The target is a calponin-homology (CH) domain-containing protein from Anopheles, or possibly one domain of it.

Target sequence: MESRPRKSPLTPLSPEEYRAVVCWMREFTLSKPIKNISRDMSDGVMVAEILKNLFPKMVELHNYARCNSTQNKLSNWETLNRKVLRRLNIFLDKRMMQDLASGNNGTLEILLHELMIRHRQMNDNGNNGIEPSPQAPCIMLR

The site is largely helical. It combines the target's hydrophobic F55, M58, L88 and M122 with its basic K57, R82, R86 and R87, and a neighbouring loop presents F91. The binder is a 72-residue miniprotein that faces this surface with its first and third helices and parts of its loops.

Starting binder: NPIPPEYAGYSREQAELYMKLEAVAREFFALQGLPKEEFLKRAEEVREKYKDLKEIDEELEWHKDMHDHLHQ

Structure prediction before any mutation:
């Protein structure tokens, strides 16, 4: 069981980690097909869709409109960061949100991998009833 | 006091708020694995610890909803 969180925002995913993310993404029905994760998901809407699937009561999809401009994409990411990610102990700083909105290669995949790991950890903790230690603070991804 | 680098671009007031909200989130998440009765008891202790934070009741309700989701 790989429980160590990724702490280096400069380290790309390993090929194994990348394949795990791609396999995990197949579990979701998304609003459009994906050819390039970082570019095609750069407006944040499909990440909100994934989060809605994982946590149906915690996400209001109407807050996230598909968009093309970087400024509108940034607005989606800022809203997602404030309303959802922060409460999951994931905090995107302003540079990370700019990277996501710009479609910078590899950045979205790192976020998706973190979401996958966090969701698995939360399900394990909820099912086990363990007295857990406080989790590590938010990850700064760059 | 300087603002930590992860909050660059935020006002001091917003950065201080986010730092408190991060600490609150860590404390509530540490409780998510507990059975509901113990979760509610311990979560009330967290609410009391942060009672001066205006957002604390909203954060508590969010984590109660998350707990219900994880244990249904």
């Amino acid at each position: 069981m790989e429980s160590r969180p990724r702490k280096s925002p400069l380290t790309p995913l390993s090929p194994e980690e990348y394949r795990a993310v791609v396999c995990w993404m197949r579990e979701f029905t998304l609003s459009k097909p994906i050819k390039n994760i970082s570019r095609d998901m750069s407006d944040g809407v499909m990440v909100a869709e994934i989060l809605k699937n994982l946590f149906p009561k915690m996400v209001e999809l109407h807050n996230y409109a598909r968009c093309n401009s970087t400024q509108n994409k940034l607005s989606n990411w800022e809203t997602l960061n404030r309303k959802v990610l922060r409460r999951l102990n994931i905090f995107l700083d302003k540079r990370m949100m700019q990277d996501l909105a710009s479609g910078n290669n590899g950045t979205l995949e790192i976020l998706l991998h973190e979401l996958m790991i966090r969701h698995r950890q939360m399900n394990d903790n909820g099912n086990n009833g363990i007295e857990p230690s406080p989790q590590a603070p938010c990850i700064m991804l760059r | 006091n300087p603002i930590p680098p992860e909050y660059a671009g935020y006002s001091r007031e917003q950065a201080e708020l986010y730092m408190k909200l991060e600490a609150v989130a860590r404390e509530f998440f540490a409780l998510q694995g507990l059975p509901k009765e113990e979760f509610l008891k311990r979560a009330e202790e967290v609410r009391e610890k942060y009672k001066d934070l205006k957002e604390i009741d909203e954060e508590l309700e969010w984590h109660k909803d998350m707990h219900d989701h994880l244990h249904q």

Every structure and outcome here reflects a computed view of the interface, not a laboratory measurement. Each mutant is compared with the parent sequence, meaning the best design up to that point.

## G9Y and G33H

Q: What are G9Y and G33H, both in binder loops, likely to do to binding?

A: Likely diminish it greatly, so the parent sequence stays. Y9 reaches target E78 and K94, and H33 settles against target N125 and I130 to P132, trading a backbone hydrogen bond with G129 for a bond to the backbone of E131. These added contacts don't explain the loss. Perhaps one loop needs glycine's backbone freedom.

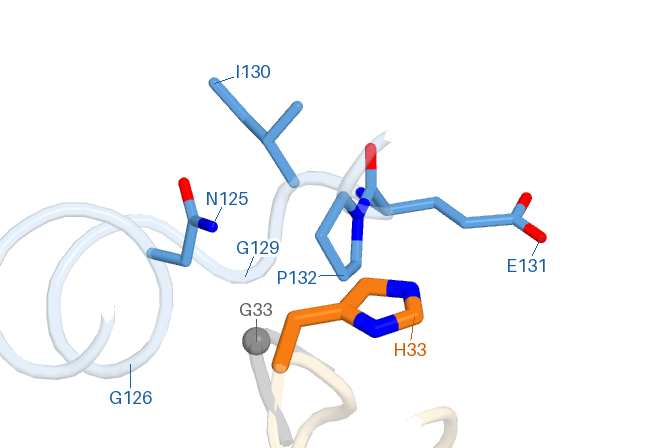
G33H, with the old residue in gray, the new one in orange, and target residues including N125, G129 and E131 in blue. Here and below, any dashes link polar atoms that lie close in one sampled model; only those that persist from model to model count as bonds in the text.

## M66L

Q: Suppose M66L were present in helix 3. Would we expect a poorer binder?

A: No, a better one is predicted, and it becomes the parent sequence. Methionine lies against target F55, M58 and M122, while leucine sits between F55 and L88. Binder H63 also gains a hydrogen bond to the backbone of target R87. The branched, less flexible leucine may seat the helix better on this hydrophobic patch.

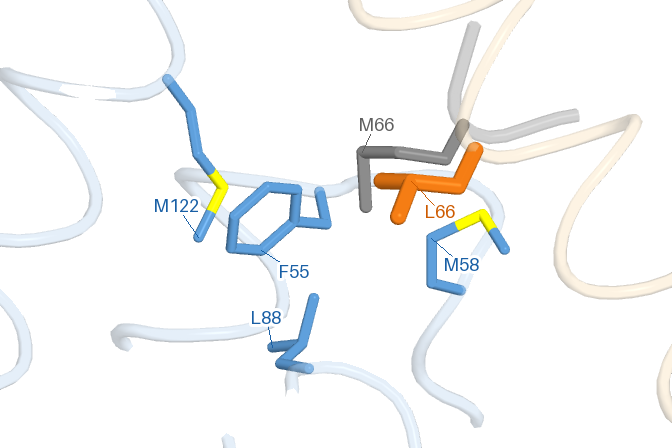
M66L among target F55, M58, L88 and M122.

## A25D and W62Y

Q: Should a mutant with A25D in helix 1 and W62Y in helix 3 bind better or worse than the parent sequence?

A: Far worse, by prediction, so neither mutation is kept. D25 forms a salt bridge with target R86, but Y62 loses the tryptophan's contacts with target M58 and L88, and the binder docks differently. Lost hydrophobic coverage is a plausible cause, though either mutation could be responsible.

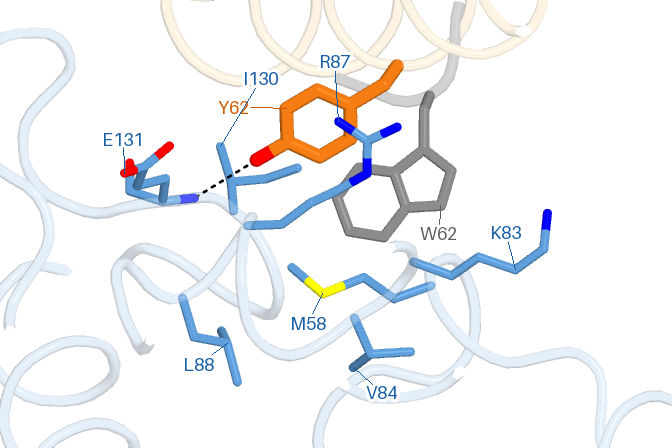
W62Y with target M58, R87, L88 and E131.

## W62L

Q: What is the predicted net effect of W62L alone?

A: A large loss in modelled binding, and the tryptophan stays. Binder W62 spans target M58, R87 and L88, whereas with leucine the binder cannot be placed reliably at all. Hydrophobicity alone seems insufficient here, and the broad indole ring probably matters.

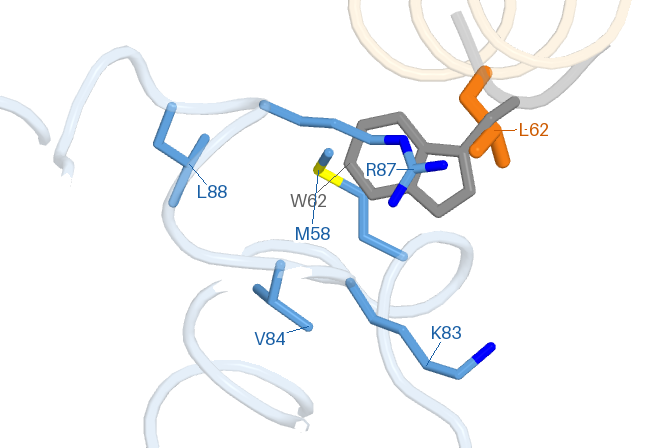
W62L with target M58, K83, V84, R87 and L88.

## E59L

Q: What is E59L, in helix 3, likely to do to binding?

A: Likely weaken it sharply, so it is set aside. The glutamate forms salt bridges with target R86 and R87. Leucine still leans on R87 but cannot balance either arginine's charge, which appears to be this position's job.

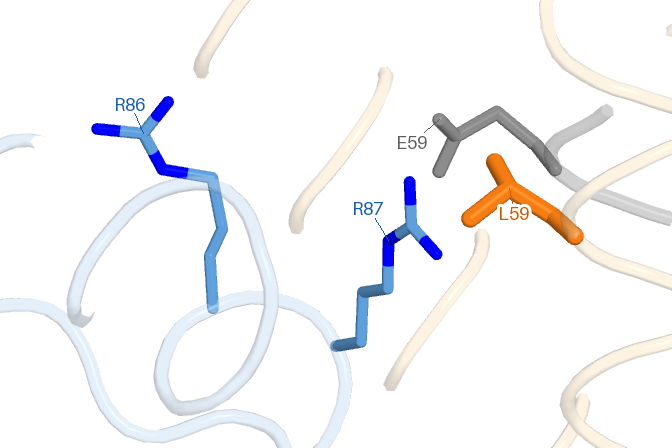
E59L beside target R86 and R87.

## E22W and R26L

Q: Suppose helix 1 carried E22W and R26L. Would predicted binding suffer?

A: No, it is expected to be about as good as before, and the parent sequence stands. E22 touches target F91, while W22 spreads over R86, N89, I90, F91 and C138. Binder position 26 only grazes target N89 either way. A wider footprint need not make a better design.

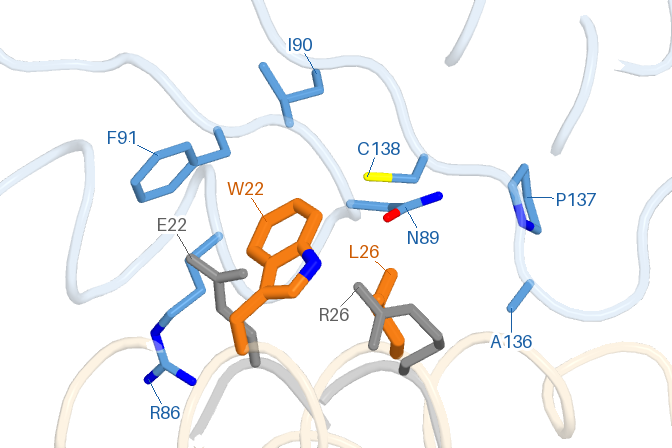
E22W and R26L with target R86, N89, F91 and C138.

## L21K and E58S

Q: If we ordered L21K in helix 1 with E58S in helix 3, should we expect better or worse binding?

A: Worse; predicted binding drops steeply, and both are left behind. K21 still rests against target R86, putting a positive side chain beside an arginine. S58 gives up the glutamate's salt bridge with target R87. Both mutations make the binder less negative opposite a basic surface, and either could hurt.

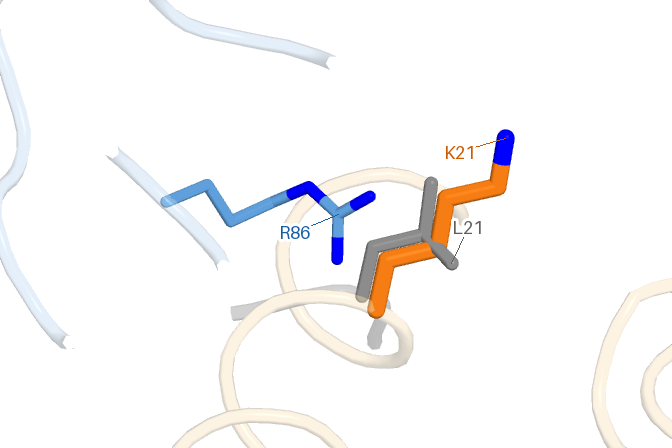
L21K next to target R86.

## E58L

Q: What net effect is computed for E58L by itself?

A: A large loss in predicted binding, so E58 remains. Leucine finds no lasting partner, the salt bridge to target R87 disappears, and binder H63 loses its bond to that arginine's backbone. This suggests that removing E58 could also account for the previous result, though it doesn't clear L21K.

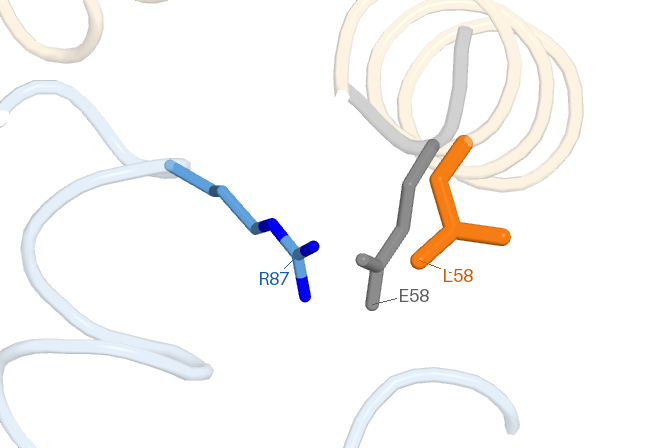
E58L and target R87.

## A25Q and R26E

Q: What are A25Q and R26E, neighbours in helix 1, likely to do to binding?

A: Likely reduce it substantially, and neither is retained. A25 touches target R86, whereas Q25 meets R87 and the binder shifts. In helix 3, H63 parts from target R87 and L66 from target L88. Both mutants that enlarge A25 move the binder, hinting at limited room, but each includes another mutation.

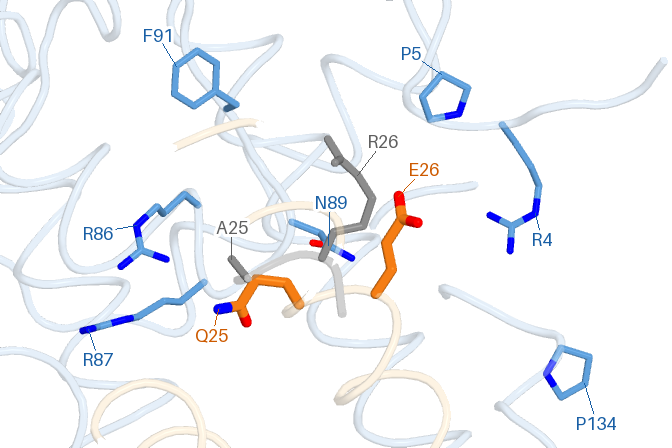
A25Q and R26E with target R4, R86, R87 and N89.

## E22D and A30M

Q: Suppose E22D and A30M were present in helix 1. Would the modelled binder be poorer?

A: No, it is predicted to bind better, and this mutant becomes the parent sequence. The shorter D22 exchanges contact with target F91 for salt bridges to R82 and R86. M30 merely brushes target N89, where alanine has no regular contact. Binder E6 also reaches target F91, and binder Y10 hydrogen-bonds to target E78. The salt bridges are an appealing explanation, although the mutations arrive together.

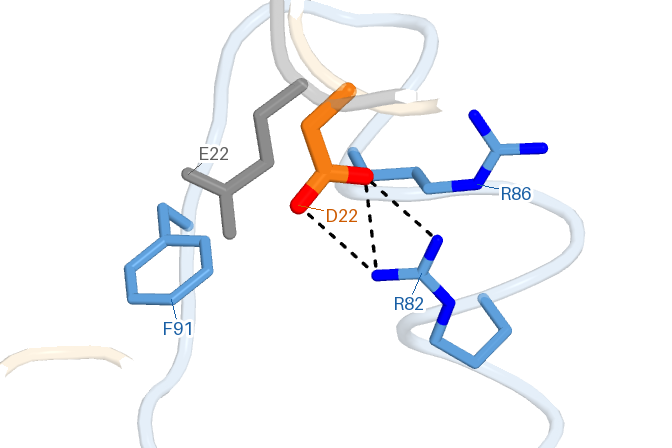
E22D with target R82, R86 and F91.

## L21Y

Q: Should L21Y, in helix 1, bind better or worse than this new parent sequence?

A: Neither; the prediction is about the same, and L21 stays. This position hydrogen-bonds to target R86 through its backbone, which tyrosine does too. Elsewhere, binder E59 nestles against target R87 while binder H63 loses its hydrogen bond there, with no evident net cost.

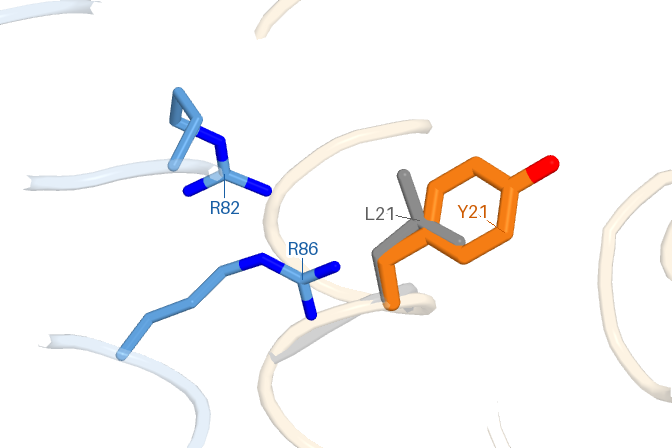
L21Y near target R82 and R86, with the old binder laid onto the new pose.

## D65Q

Q: What is the expected net effect of D65Q in helix 3?

A: Essentially none on computed binding, so the parent sequence is unchanged. Glutamine keeps the contact with target M58 but loses the salt bridge to K57. That charge pair appears more dispensable than those around target R87.

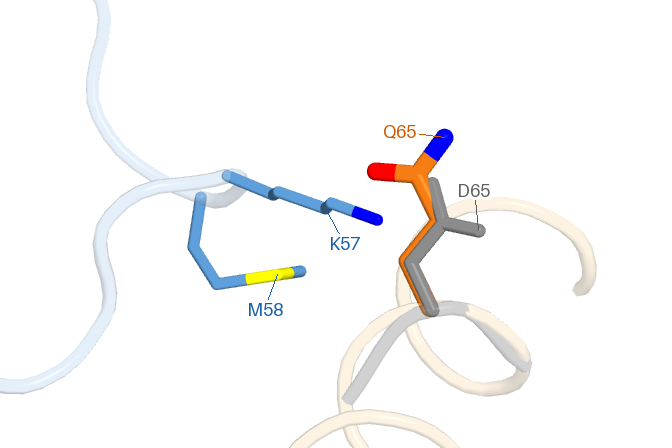
D65Q beside target K57 and M58.

## W62K

Q: What is W62K likely to do to binding?

A: Likely diminish it, and W62 is kept. Lysine hydrogen-bonds to the backbone of target K57, but abandons M58 and L88 and brings its positive charge close to R87. The binder shifts, and its D22 loses the bridge to target R86. Again, the tryptophan's broad hydrophobic face seems hard to replace.

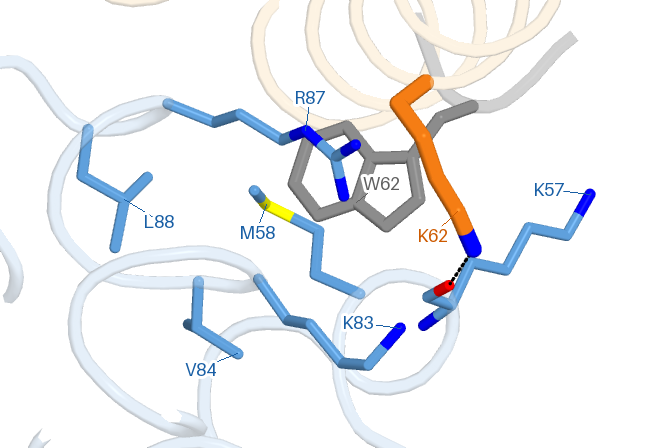
W62K with target K57, M58, R87 and L88.

## H63E

Q: Suppose helix 3 carried H63E. Would we predict a poorer binder?

A: Yes, a much poorer one is expected, so H63 stays. Histidine lies along target R87 and hydrogen-bonds to its backbone. Glutamate, despite its complementary charge, hardly meets that arginine, and binder D22 loses its bridge to target R86. Since L21Y sheds the same hydrogen bond without penalty, the histidine's overall fit may matter more than that bond.

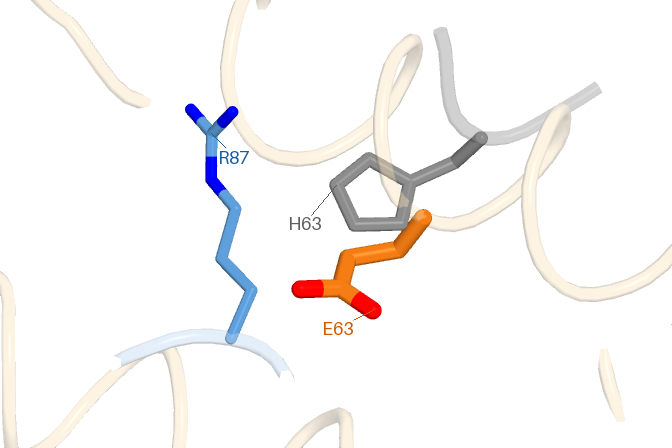
H63E next to target R87.

## Y7I and H69F

Q: Would you expect better or worse binding from Y7I, in the opening loop, with H69F in helix 3?

A: Worse; modelled binding falls a long way, and both are dropped. I7 still touches target F91, though binder Y10 loses target E78. F69 lies against target L54, F55 and P56 but cannot make the histidine's hydrogen bond to the L54 backbone. The damage could come from either end of the binder.

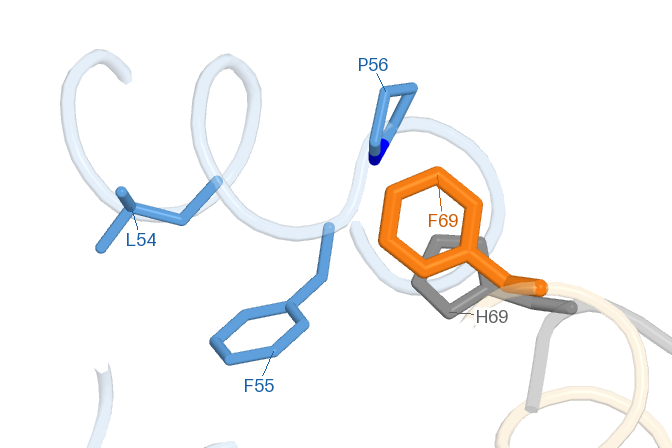
H69F with target L54, F55 and P56.

## D22E and E58I

Q: What net effect is predicted when D22E is combined with E58I?

A: A large loss in expected binding, so the parent sequence holds. The longer E22 no longer bridges to target R82 and R86, and I58 cannot pair with R87. Given E58L, position 58 might suffice to explain this, leaving the cost of D22E uncertain.

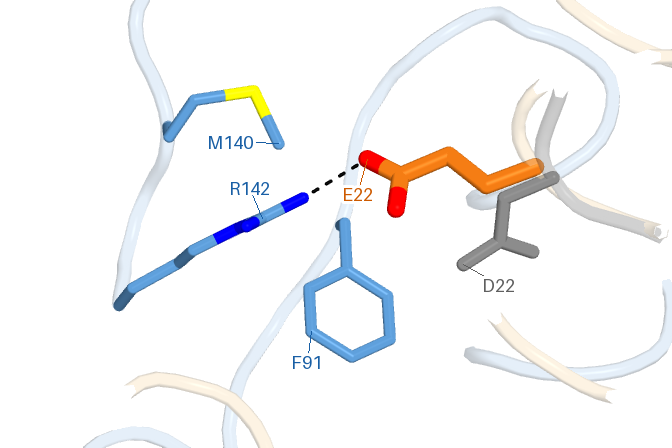
D22E with target F91, M140 and R142, the old binder overlaid on the new pose.

## H71Y

Q: What is H71Y, at the end of helix 3, likely to do to binding?

A: Likely very little, and it is not carried forward. Histidine hydrogen-bonds to the backbone of target G126, while tyrosine only skims N125. This edge of the interface seems to contribute little.

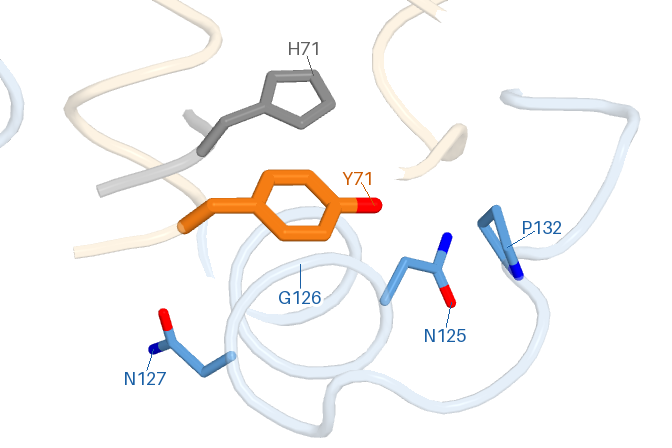
H71Y near target N125, G126, N127 and P132.

## Y18D and F29H

Q: Suppose Y18D and F29H were present in helix 1. Would computed binding be poorer?

A: Yes, it is predicted to be poorer, and neither is adopted. Y18 rests on target R82. D18 forms salt bridges with R82 and R86, but binder D22 loses its own to R82, so the acids may compete. H29 keeps target N89 but loses the phenylalanine's hydrophobic contacts with L88 and M122. Either change could explain the drop.

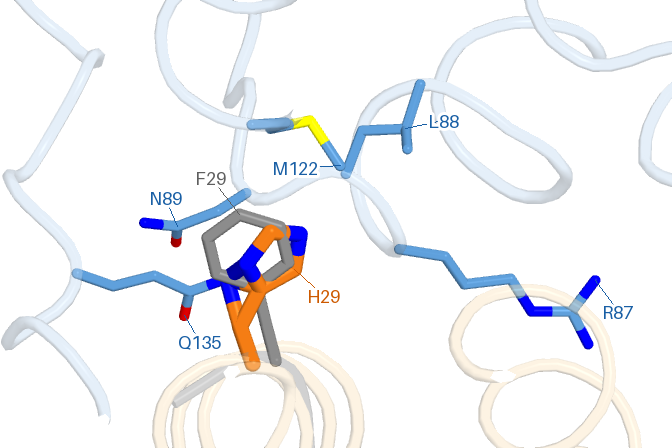
F29H with target L88, N89 and M122, the old binder superimposed on the new pose.

## What the target asks of a binder

The best design overall carries M66L, E22D and A30M. It is predicted to bind far better than the starting binder, and its interface is modelled with confidence.

Final binder: NPIPPEYAGYSREQAELYMKLDAVAREFFMLQGLPKEEFLKRAEEVREKYKDLKEIDEELEWHKDLHDHLHQ

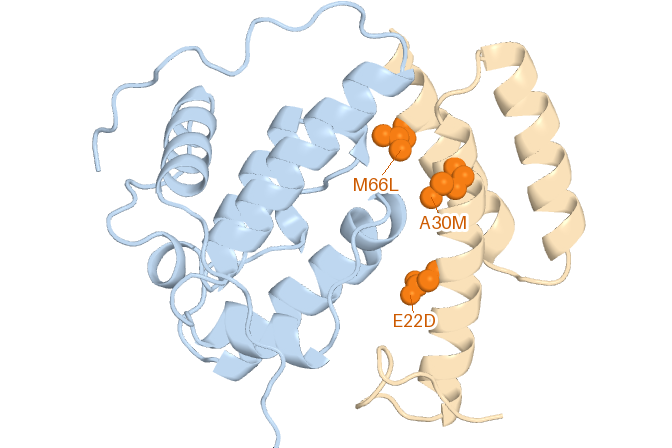
The whole final complex, with the target pale blue, the binder pale orange, and side chains that differ from the start as orange spheres.

The predictions favor a binder that covers the hydrophobic patch of target F55, M58, L88 and M122. Tryptophan at binder position 62 outranks every replacement tried, and leucine outranks methionine at 66. Binder F29 and H69 also look worth keeping there, though that evidence comes from paired mutations.

They also favor well-placed acids opposite the target's arginines: binder E58 and E59 around R87 and R86, and probably the short D22 between R82 and R86. Charge alone is not enough, since binder position 63 does much better with histidine than with glutamate.

There is room for variation at binder positions 21, 65 and 71, where L21Y, D65Q and H71Y change little. The predictions argue against shrinking W62, neutralizing E58 or E59, or making H63 acidic, and, less certainly, against enlarging A25 or replacing the loop glycines with bulky residues.